Mutating a minibinder against a DUF1289 domain-containing protein

The target is a DUF1289 domain-containing protein from Gammaproteobacteria: MSRLLSTPCIGICSSGMGDDVCRGCKRFAYEVIDWNAYTEQERQLIKERLDNFLIKIITLKLQLVDLKRLMFMLNEEHIAFVQAQSPYLWIYDLLKVRSRQEIDPQTWGFRVHQDHQHLSIQSLHESIEEEFFELSKAHYERYIAPGAVN

The starting design is a 91-residue minibinder: NNFDEDERRRIYRELREYEREYLRRRDNPDSPRARRGFLLLLLYDLIDDGLLDDEDEQREVYRRIMRGDLDDADEYDRFIRRLFRELLRRQ

Backbone model:
């Protein structure tokens, strides 16, 4: 999950044309612009916000069933993960990295909830990305944007 | 419960003002996608505020949002009213 901590979005994810949120990293546009000027504490707060959004979205779509199985498969497939992070973030990275492949959730130690079981891995990942973008955008609109209403 | 009738009416008004502002900023405000997006944001707000802290209940509300007939405006309005009443009943 270190991608959000160590690297700003590349120009494809730029929101300079009026987007308030980067579609790639889901940071607010001003956060992408200001990233290199932030302290490590400020970057960590941004990471925690984004991780919390992701965990909420992912836990509503799938359930971790077997942590040992997930860790085993990540190691066998050479997919790096940070043990201190939520396993749901490891699953997010898995779906992103393997989005164009067939993954059997049971083999990887998780179960997709019934409402999403008909989706390919790519479609499941795209669903997560769409909700992540919309949640970040709505958070910006509600709490950050000039004239935000509360 | 923790809410009297005047407070419930105020909360519902604020909810519908928030909904109106959210939908106004969407490309297709009357679409099922826009309506579902608002309902998911409401769900996430309720989880963050601690008003819906049971994971099974969170998942049940999520399932109803994803399965809801949000294409028709009257069905959407009935859906949001029912959801609001149920959430306040749990308080």
């Amino acid at each position: 999950m270190s991608r959000l901590l160590s690297t700003p979005c590349i120009g494809i994810c730029s929101s300079g044309m009026g987007d308030d949120v980067c579609r790639g990293c889901k940071r607010f546009a001003y956060e992408v612009i200001d990233w290199n000027a932030y302290t490590e504490q400020e970057r960590q707060l941004i990471k925690e916000r984004l991780d919390n959004f992701l965990i909420k979205i992912i836990t509503l779509k799938l359930q971790l069933v077997d942590l040992k199985r997930l860790m085993f498969m990540l190691n066998e497939e050479h997919i790096a993960f940070v043990q201190a992070q939520s396993p749901y973030l490891w699953i997010y990275d898995l779906l992103k990295v393997r989005s164009r492949q067939e993954i059997d959730p049971q083999t990887w130690g998780f179960r997709v909830h019934q409402d999403h079981q008909h989706l390919s891995i790519q479609s499941l990942h795209e669903s997560i990305e769409e909700e992540f973008f919309e949640l970040s955008k709505a958070h910006y609109e509600r709490y950050i944007a000039p004239g935000a209403v509360n | 419960n923790n809410f009297d009738e005047d407070e419930r009416r105020r909360i519902y008004r604020e909810l519908r003002e928030y909904e109106r502002e959210y939908l106004r900023r969407r490309d297709n405000p009357d679409s099922p996608r826009a309506r579902r997006g608002f309902l998911l944001l409401l769900l996430y707000d309720l989880i963050d505020d601690g008003l819906l802290d049971d994971e099974d209940e969170q998942r049940e509300v999520y399932r109803r949002i994803m399965r809801g007939d949000l294409d028709d405006a009257d069905e959407y309005d009935r859906f949001i009213r029912r959801l609001f009443r149920e959430l306040l009943r749990r308080q």

Every structure here, and every verdict on whether a mutation helps, harms or preserves binding, comes from computation rather than measurement.

Trial 1 makes L41R/Y44T in the binder's second helix and comes out far behind the starting design in the prediction. L41 had rested on target A138, while Y44 lay against target L60 and L135 and hydrogen-bonded to target E131. The variant cannot be placed reliably, perhaps because charged and polar replacements suit this largely nonpolar patch poorly. The starting design remains the incumbent.

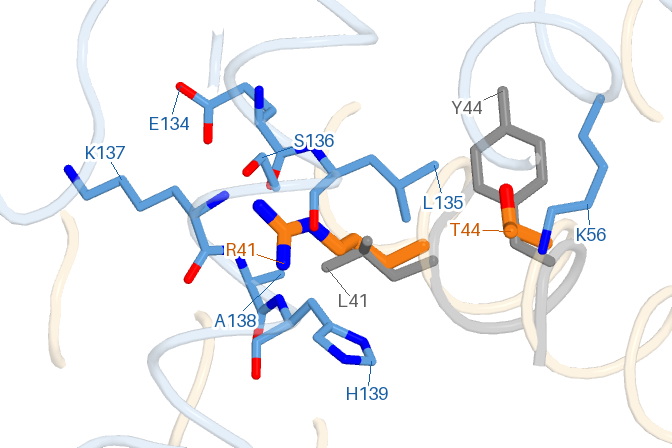
L41R/Y44T overlaid on the earlier pose near target K56 and E134 through H139, with old side chains gray, new ones orange and target residues blue. The close-ups each come from a single predicted structure, whose polar contacts are dashed; the text follows the consensus of the predictions, so the two can differ.

Trial 2, Y18W/R33E/D45E, greatly outperforms the incumbent in silico. In the first helix, W18 keeps tyrosine's contact with target R142. In the second, E45 keeps aspartate's salt bridge to that same arginine, while R33E gives up a bridge to target E130. Binder Y22 also settles onto target A138. A broader ring and a longer acid may hold the arginine better, though their effects cannot be separated. All three mutations carry forward.

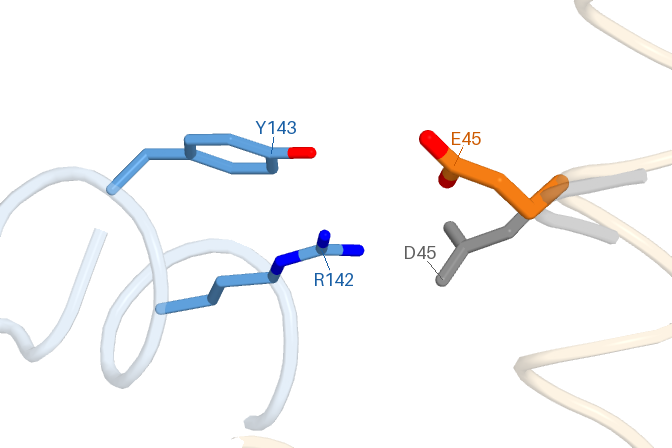
D45E beside target R142 and Y143.

Trial 3, D48W/Q58M/Y62W, is predicted to be strongly deleterious and is dropped. D48 had formed a salt bridge with target K56. In the third helix, Q58 grazed target L60, and Y62 hydrogen-bonded to target K61, H116 and E131. No dependable pose emerges, but losing the acid and the tyrosine hydroxyl to bulky tryptophans is a plausible cause.

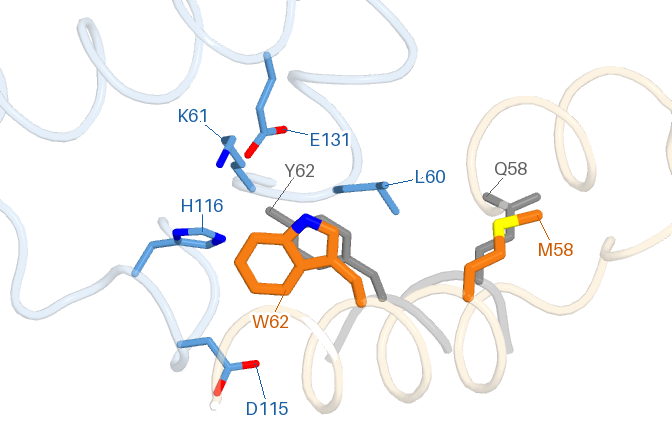
Q58M/Y62W among target L60, K61, D115, H116 and E131.

In trial 4, W18F/R25E/R26I makes the design much less likely to bind, by the model. These first-helix positions had supplied a ring against target R142, R25's contact with target E141, and R26's salt bridges to target E134 and E141. The variant's placement is uncertain. Removing positive charge and adding an acid opposite those glutamates probably hurts, and the incumbent stays.

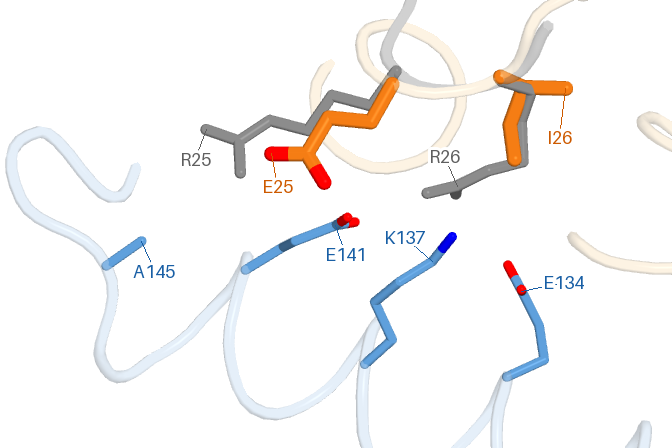
R25E/R26I overlaid on the earlier pose, with target E134, K137, E141 and A145.

Trial 5, W18Y/L41D, underperforms badly in silico and is set aside. Y18 still meets target R142, but where L41 covered target L135 and A138, D41 reaches only the alanine. Binder Y22 and R26 also lose their polar links to target E134. Pressing a short, charged side chain onto a nonpolar surface is likely costly, although the smaller ring may contribute.

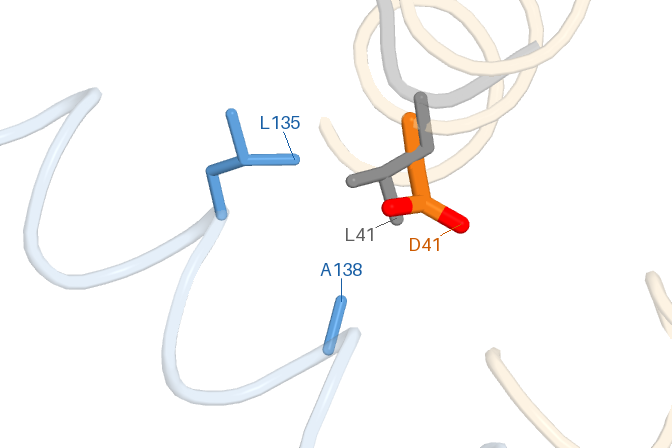
L41D facing target L135 and A138.

Trial 6, E17V/Y44A/E45Q, is computed to be highly unfavorable, leaving the incumbent in place. Binder position 17 has no stable contact either way. A44 still touches target K56 and L135 but loses target I57, L60 and the hydrogen bond to E131. Q45 trades the salt bridge with target R142 for a hydrogen bond. Either thinner packing or the missing charge could explain the drop.

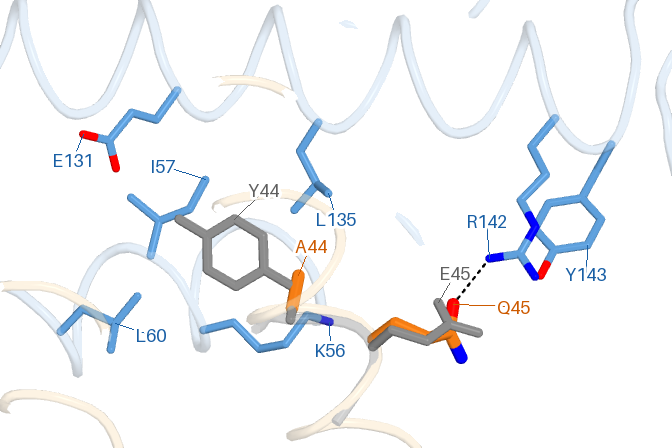
Y44A/E45Q with target K56, I57, L60, E131, L135, R142 and Y143.

Trial 7, L51I/M66L, comes out ahead in the prediction and becomes the incumbent. Binder position 51 lies in a loop and makes no lasting target contact before or after. In the third helix, L66 just brushes target D115 and H116, where methionine had no steady partner. Such faint contacts do not explain the gain.

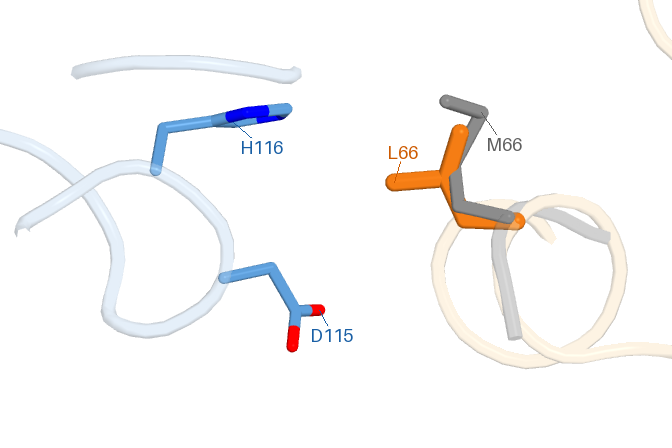
M66L near target D115 and H116.

Trial 8 introduces Y44F/L83V, which underperforms in silico and is not kept. F44 retains the ring's packing and adds target I57, but has no hydroxyl to offer target E131. Third-helix polar links to target H113, D115 and H116 also disappear. The hydroxyl may matter in this pose, though L83V, in the fourth helix and without a target contact, could act through the binder's fold.

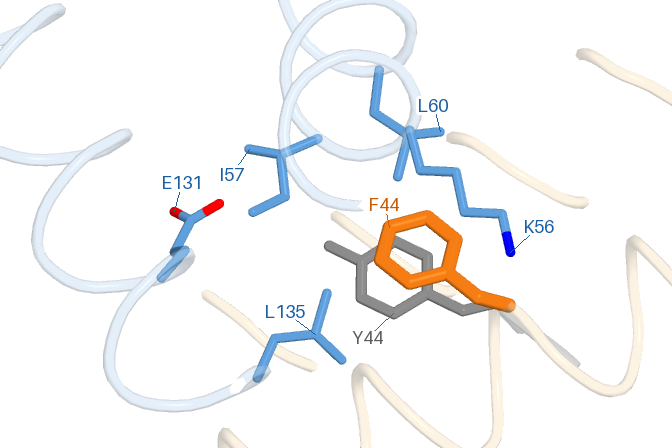
Y44F among target K56, I57, L60, E131 and L135.

Trial 9, R26V/L41I, falls far behind in the prediction and is discarded. V26 loses arginine's salt bridges to target E134 and E141, while I41 touches target L135 and A138 as leucine did. The bridge from binder E45 to target R142 goes too. Lost charge pairing is the most visible suspect, but isoleucine's different branching may also count.

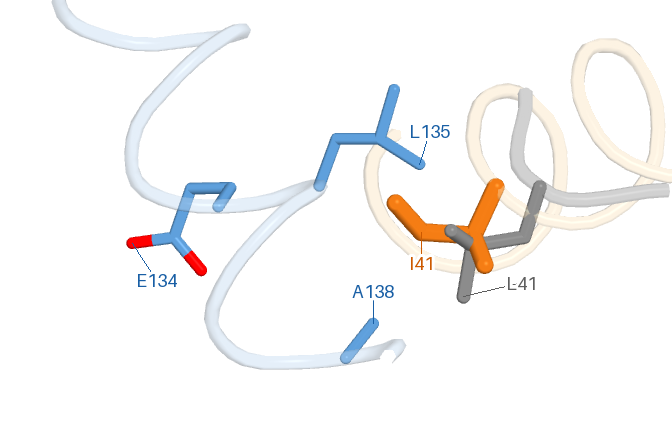
L41I beside target E134, L135 and A138.

In trial 10, I47V/R67E is predicted to be deleterious, so the incumbent stands. Binder position 47 only skims target K56 with either side chain. R67E, in the third helix, replaces a salt bridge to target D115 with an acid next to an acid, making repulsion the likelier explanation.

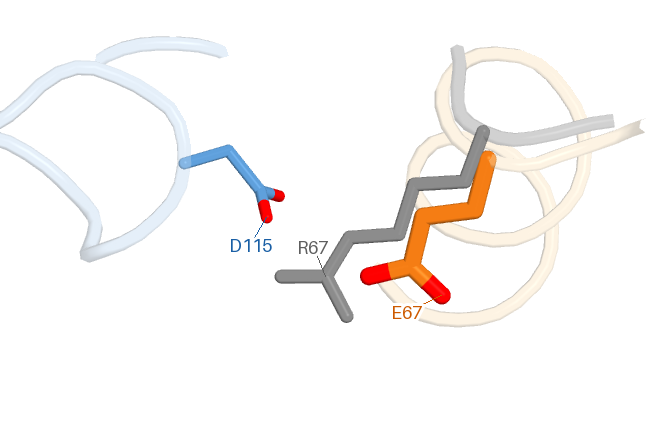
R67E next to target D115.

Trial 11, D48E/Q58D/R59I, is much less likely to bind, by the model, and is rejected. D48 had paired with target K56, Q58 lightly touched target L60, and R59 lay against target H113 and hydrogen-bonded to it. Isoleucine's side chain cannot make that bond, and a longer acid might fit the lysine less well, but without a trustworthy pose these remain guesses.

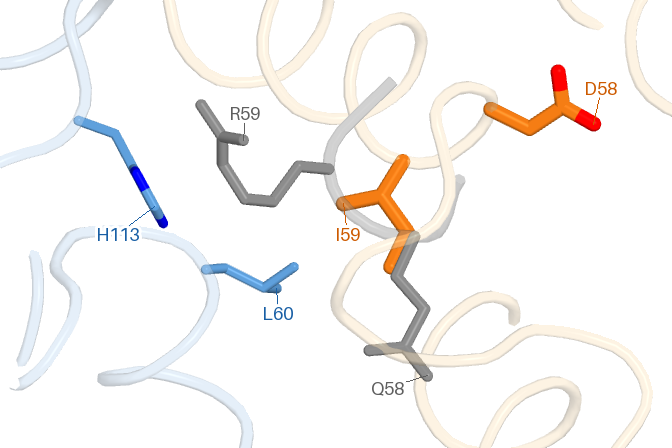
Q58D/R59I with target L60 and H113.

Trial 12, W18Y/Y22F, is computed to be very unfavorable and goes no further. Y18 stays on target R142 with a smaller ring. Y22 had hydrogen-bonded to target E134 and rested on target A138, whereas F22 loses the bond and hardly reaches the alanine. Together the mutations may loosen the first helix's hold.

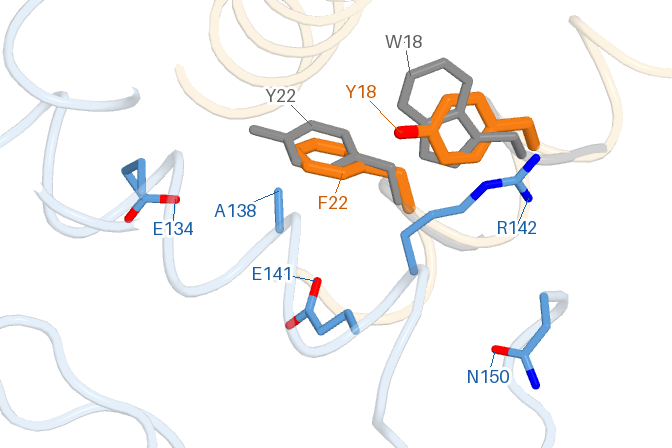
W18Y/Y22F near target E134, A138, E141, R142 and N150.

Trial 13 brings E17F/Y44R/Y62K, which heavily underperforms the incumbent in silico and is dropped. E17 only grazed target V149, but both tyrosines leaned on target L60 and made hydrogen bonds nearby. The model finds no convincing placement. Swapping those rings for positive charges near target K56 and K61 could both remove packing and add repulsion.

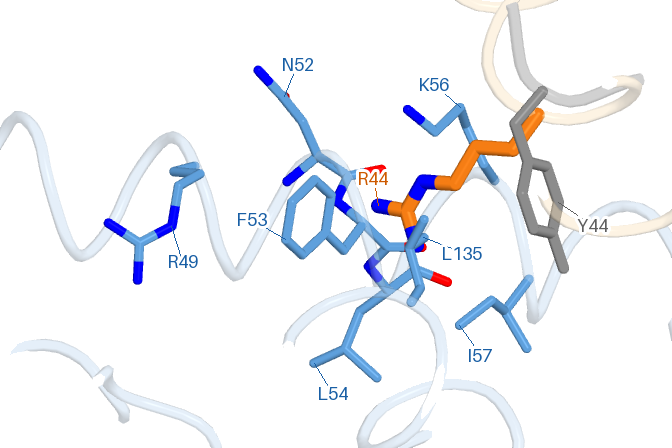
Y44R overlaid on the earlier pose, with target residues including F53, K56, I57 and L135.

Trial 14, W18Y/L41E/L66M, comes out behind in the prediction and is not adopted. Y18 keeps target R142, E41 keeps target L135 and A138, and M66 brushes target E131 instead of D115 and H116. Glutamate's longer chain may preserve some leucine-like packing that aspartate could not, while still bringing charge to a nonpolar site. The two reversions may share the blame.

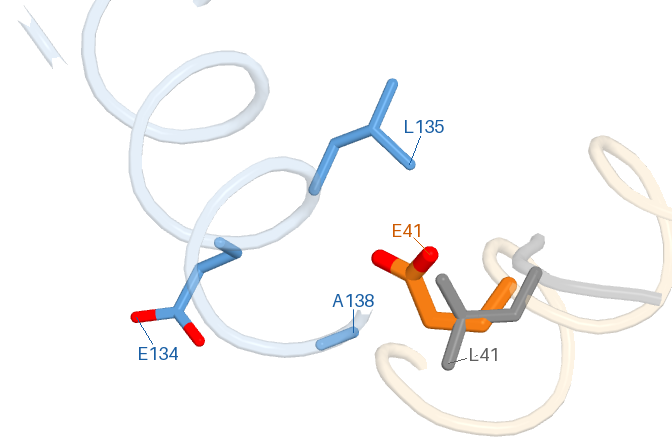
L41E against target E134, L135 and A138.

In trial 15, W18F/L41D is predicted to be severely deleterious, and the incumbent holds. W18 had covered target R142, and L41 target L135 and A138. The new contacts cannot be assigned with confidence, but the result echoes trial 5, which also combined a smaller ring with this aspartate.

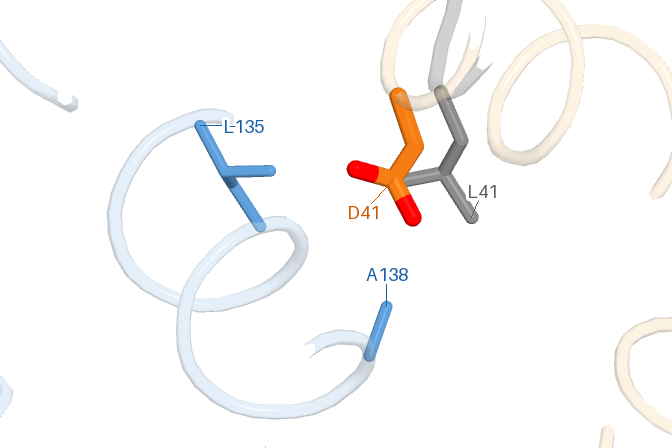
L41D overlaid on the earlier pose, with target L135 and A138.

Trial 16, Y12R/Y22L/Y44V, is computed to be favorable and becomes the incumbent. Binder position 12 has no steady contact either way, and L22 lets go of target E134 and A138. V44 gives up target L60 and E131, keeps target K56 and L135, and gains target F53.

The pose shifts as well. Binder R25 and R26 leave target E141, while new salt bridges join binder E17 to target R142 and binder R36 to target E130. A compact, nonpolar valine may let the second helix seat differently, but no variant isolates it from its companions.

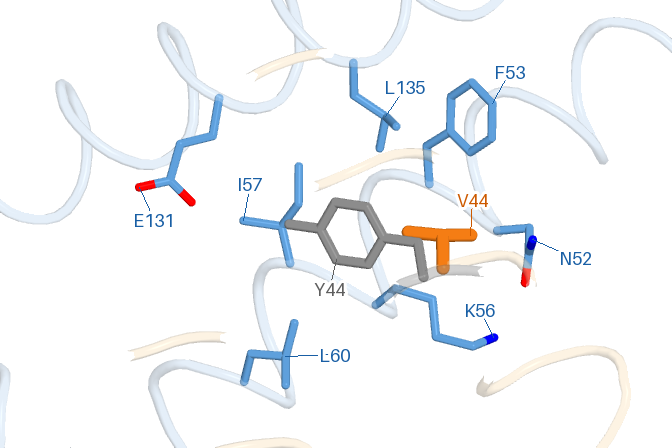
Y44V among target N52, F53, K56, I57, L60, E131 and L135.

Trial 17, E17R/I47L/Y62F, is less likely to bind, by the model, and is set aside. R17 loses the salt bridge to target R142, while L47 stays on target K56. Y62 had packed against target L60, K61 and E131, hydrogen-bonding to the lysine and glutamate, but F62 has no stable contact as the pose shifts. The hydroxyl may anchor that ring, though the charge reversal could also be responsible.

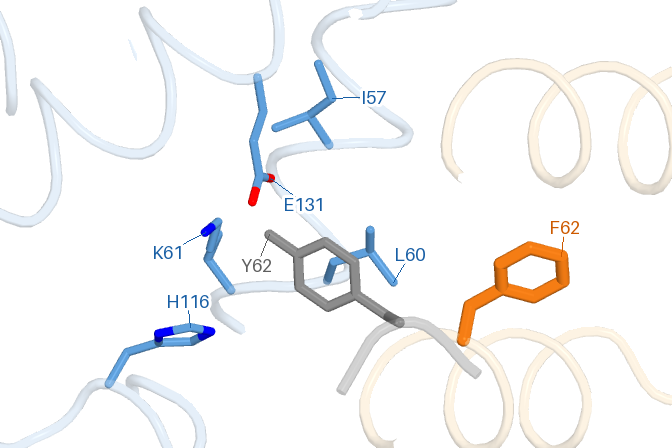
Y62F near target I57, L60, K61, H116 and E131.

Trial 18, L41M/Y62D, underperforms by a wide margin in silico and is not kept. In a shifted pose, M41 retains target A138 and R142 but loses leucine's contacts with target L135 and H139. D62 still touches target L60 and forms a salt bridge with target K61, yet sits close to the negative target E131. Repulsion and reduced packing probably outweigh the new bridge.

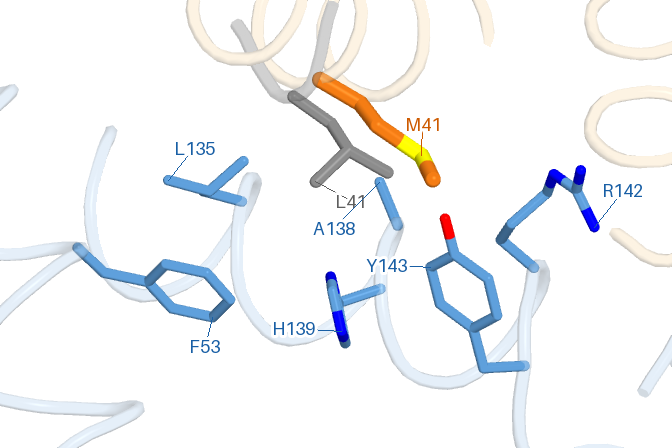
L41M with target F53, L135, A138, H139, R142 and Y143.

The best design overall is the one from trial 16, which carries Y12R/Y18W/Y22L/R33E/Y44V/D45E/L51I/M66L. Its interface is modelled with confidence, and it comes out far ahead of the start in the prediction.

Its sequence is: NNFDEDERRRIRRELREWERELLRRRDNPDSPEARRGFLLLLLVELIDDGILDDEDEQREVYRRILRGDLDDADEYDRFIRRLFRELLRRQ

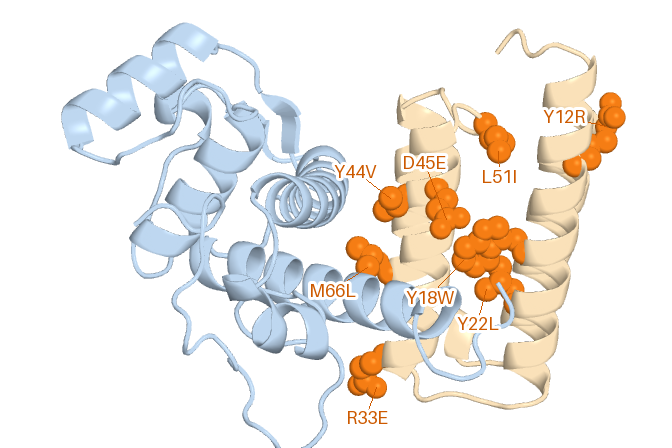
The final complex, with the target pale blue, the binder pale orange and side chains that differ from the start as orange spheres.

Against this target, the predictions favor a second helix with a nonpolar center. Binder L41 sits against target L135, A138, H139 and R142, and binder V44 against target F53, K56 and L135, with binder F38, L40, L43 and I47 packing around them. Every variant that replaced L41 fell behind, although always alongside other mutations. Position 44 works as tyrosine in one pose and valine in another, while variants with threonine, alanine, phenylalanine or arginine there lost ground.

Around that center, the predictions favor rings and complementary charges. Target R142 takes a tryptophan at binder position 18 and an acid, first E45 and then E17, with E45 moving on to hydrogen-bond target Y143. Binder Y62 offers a ring to target L60 and hydrogen bonds to target K61 and E131. Binder D48 pairs with target K56, binder R36 with target E130 and E134, and binder R63 with target D115.

Because the mutations came in groups, the warnings are inferences too. The predictions favor binders that avoid charge at positions 41 and 44, a smaller ring at 18, the loss of tyrosine at 62, and an acid facing target D115.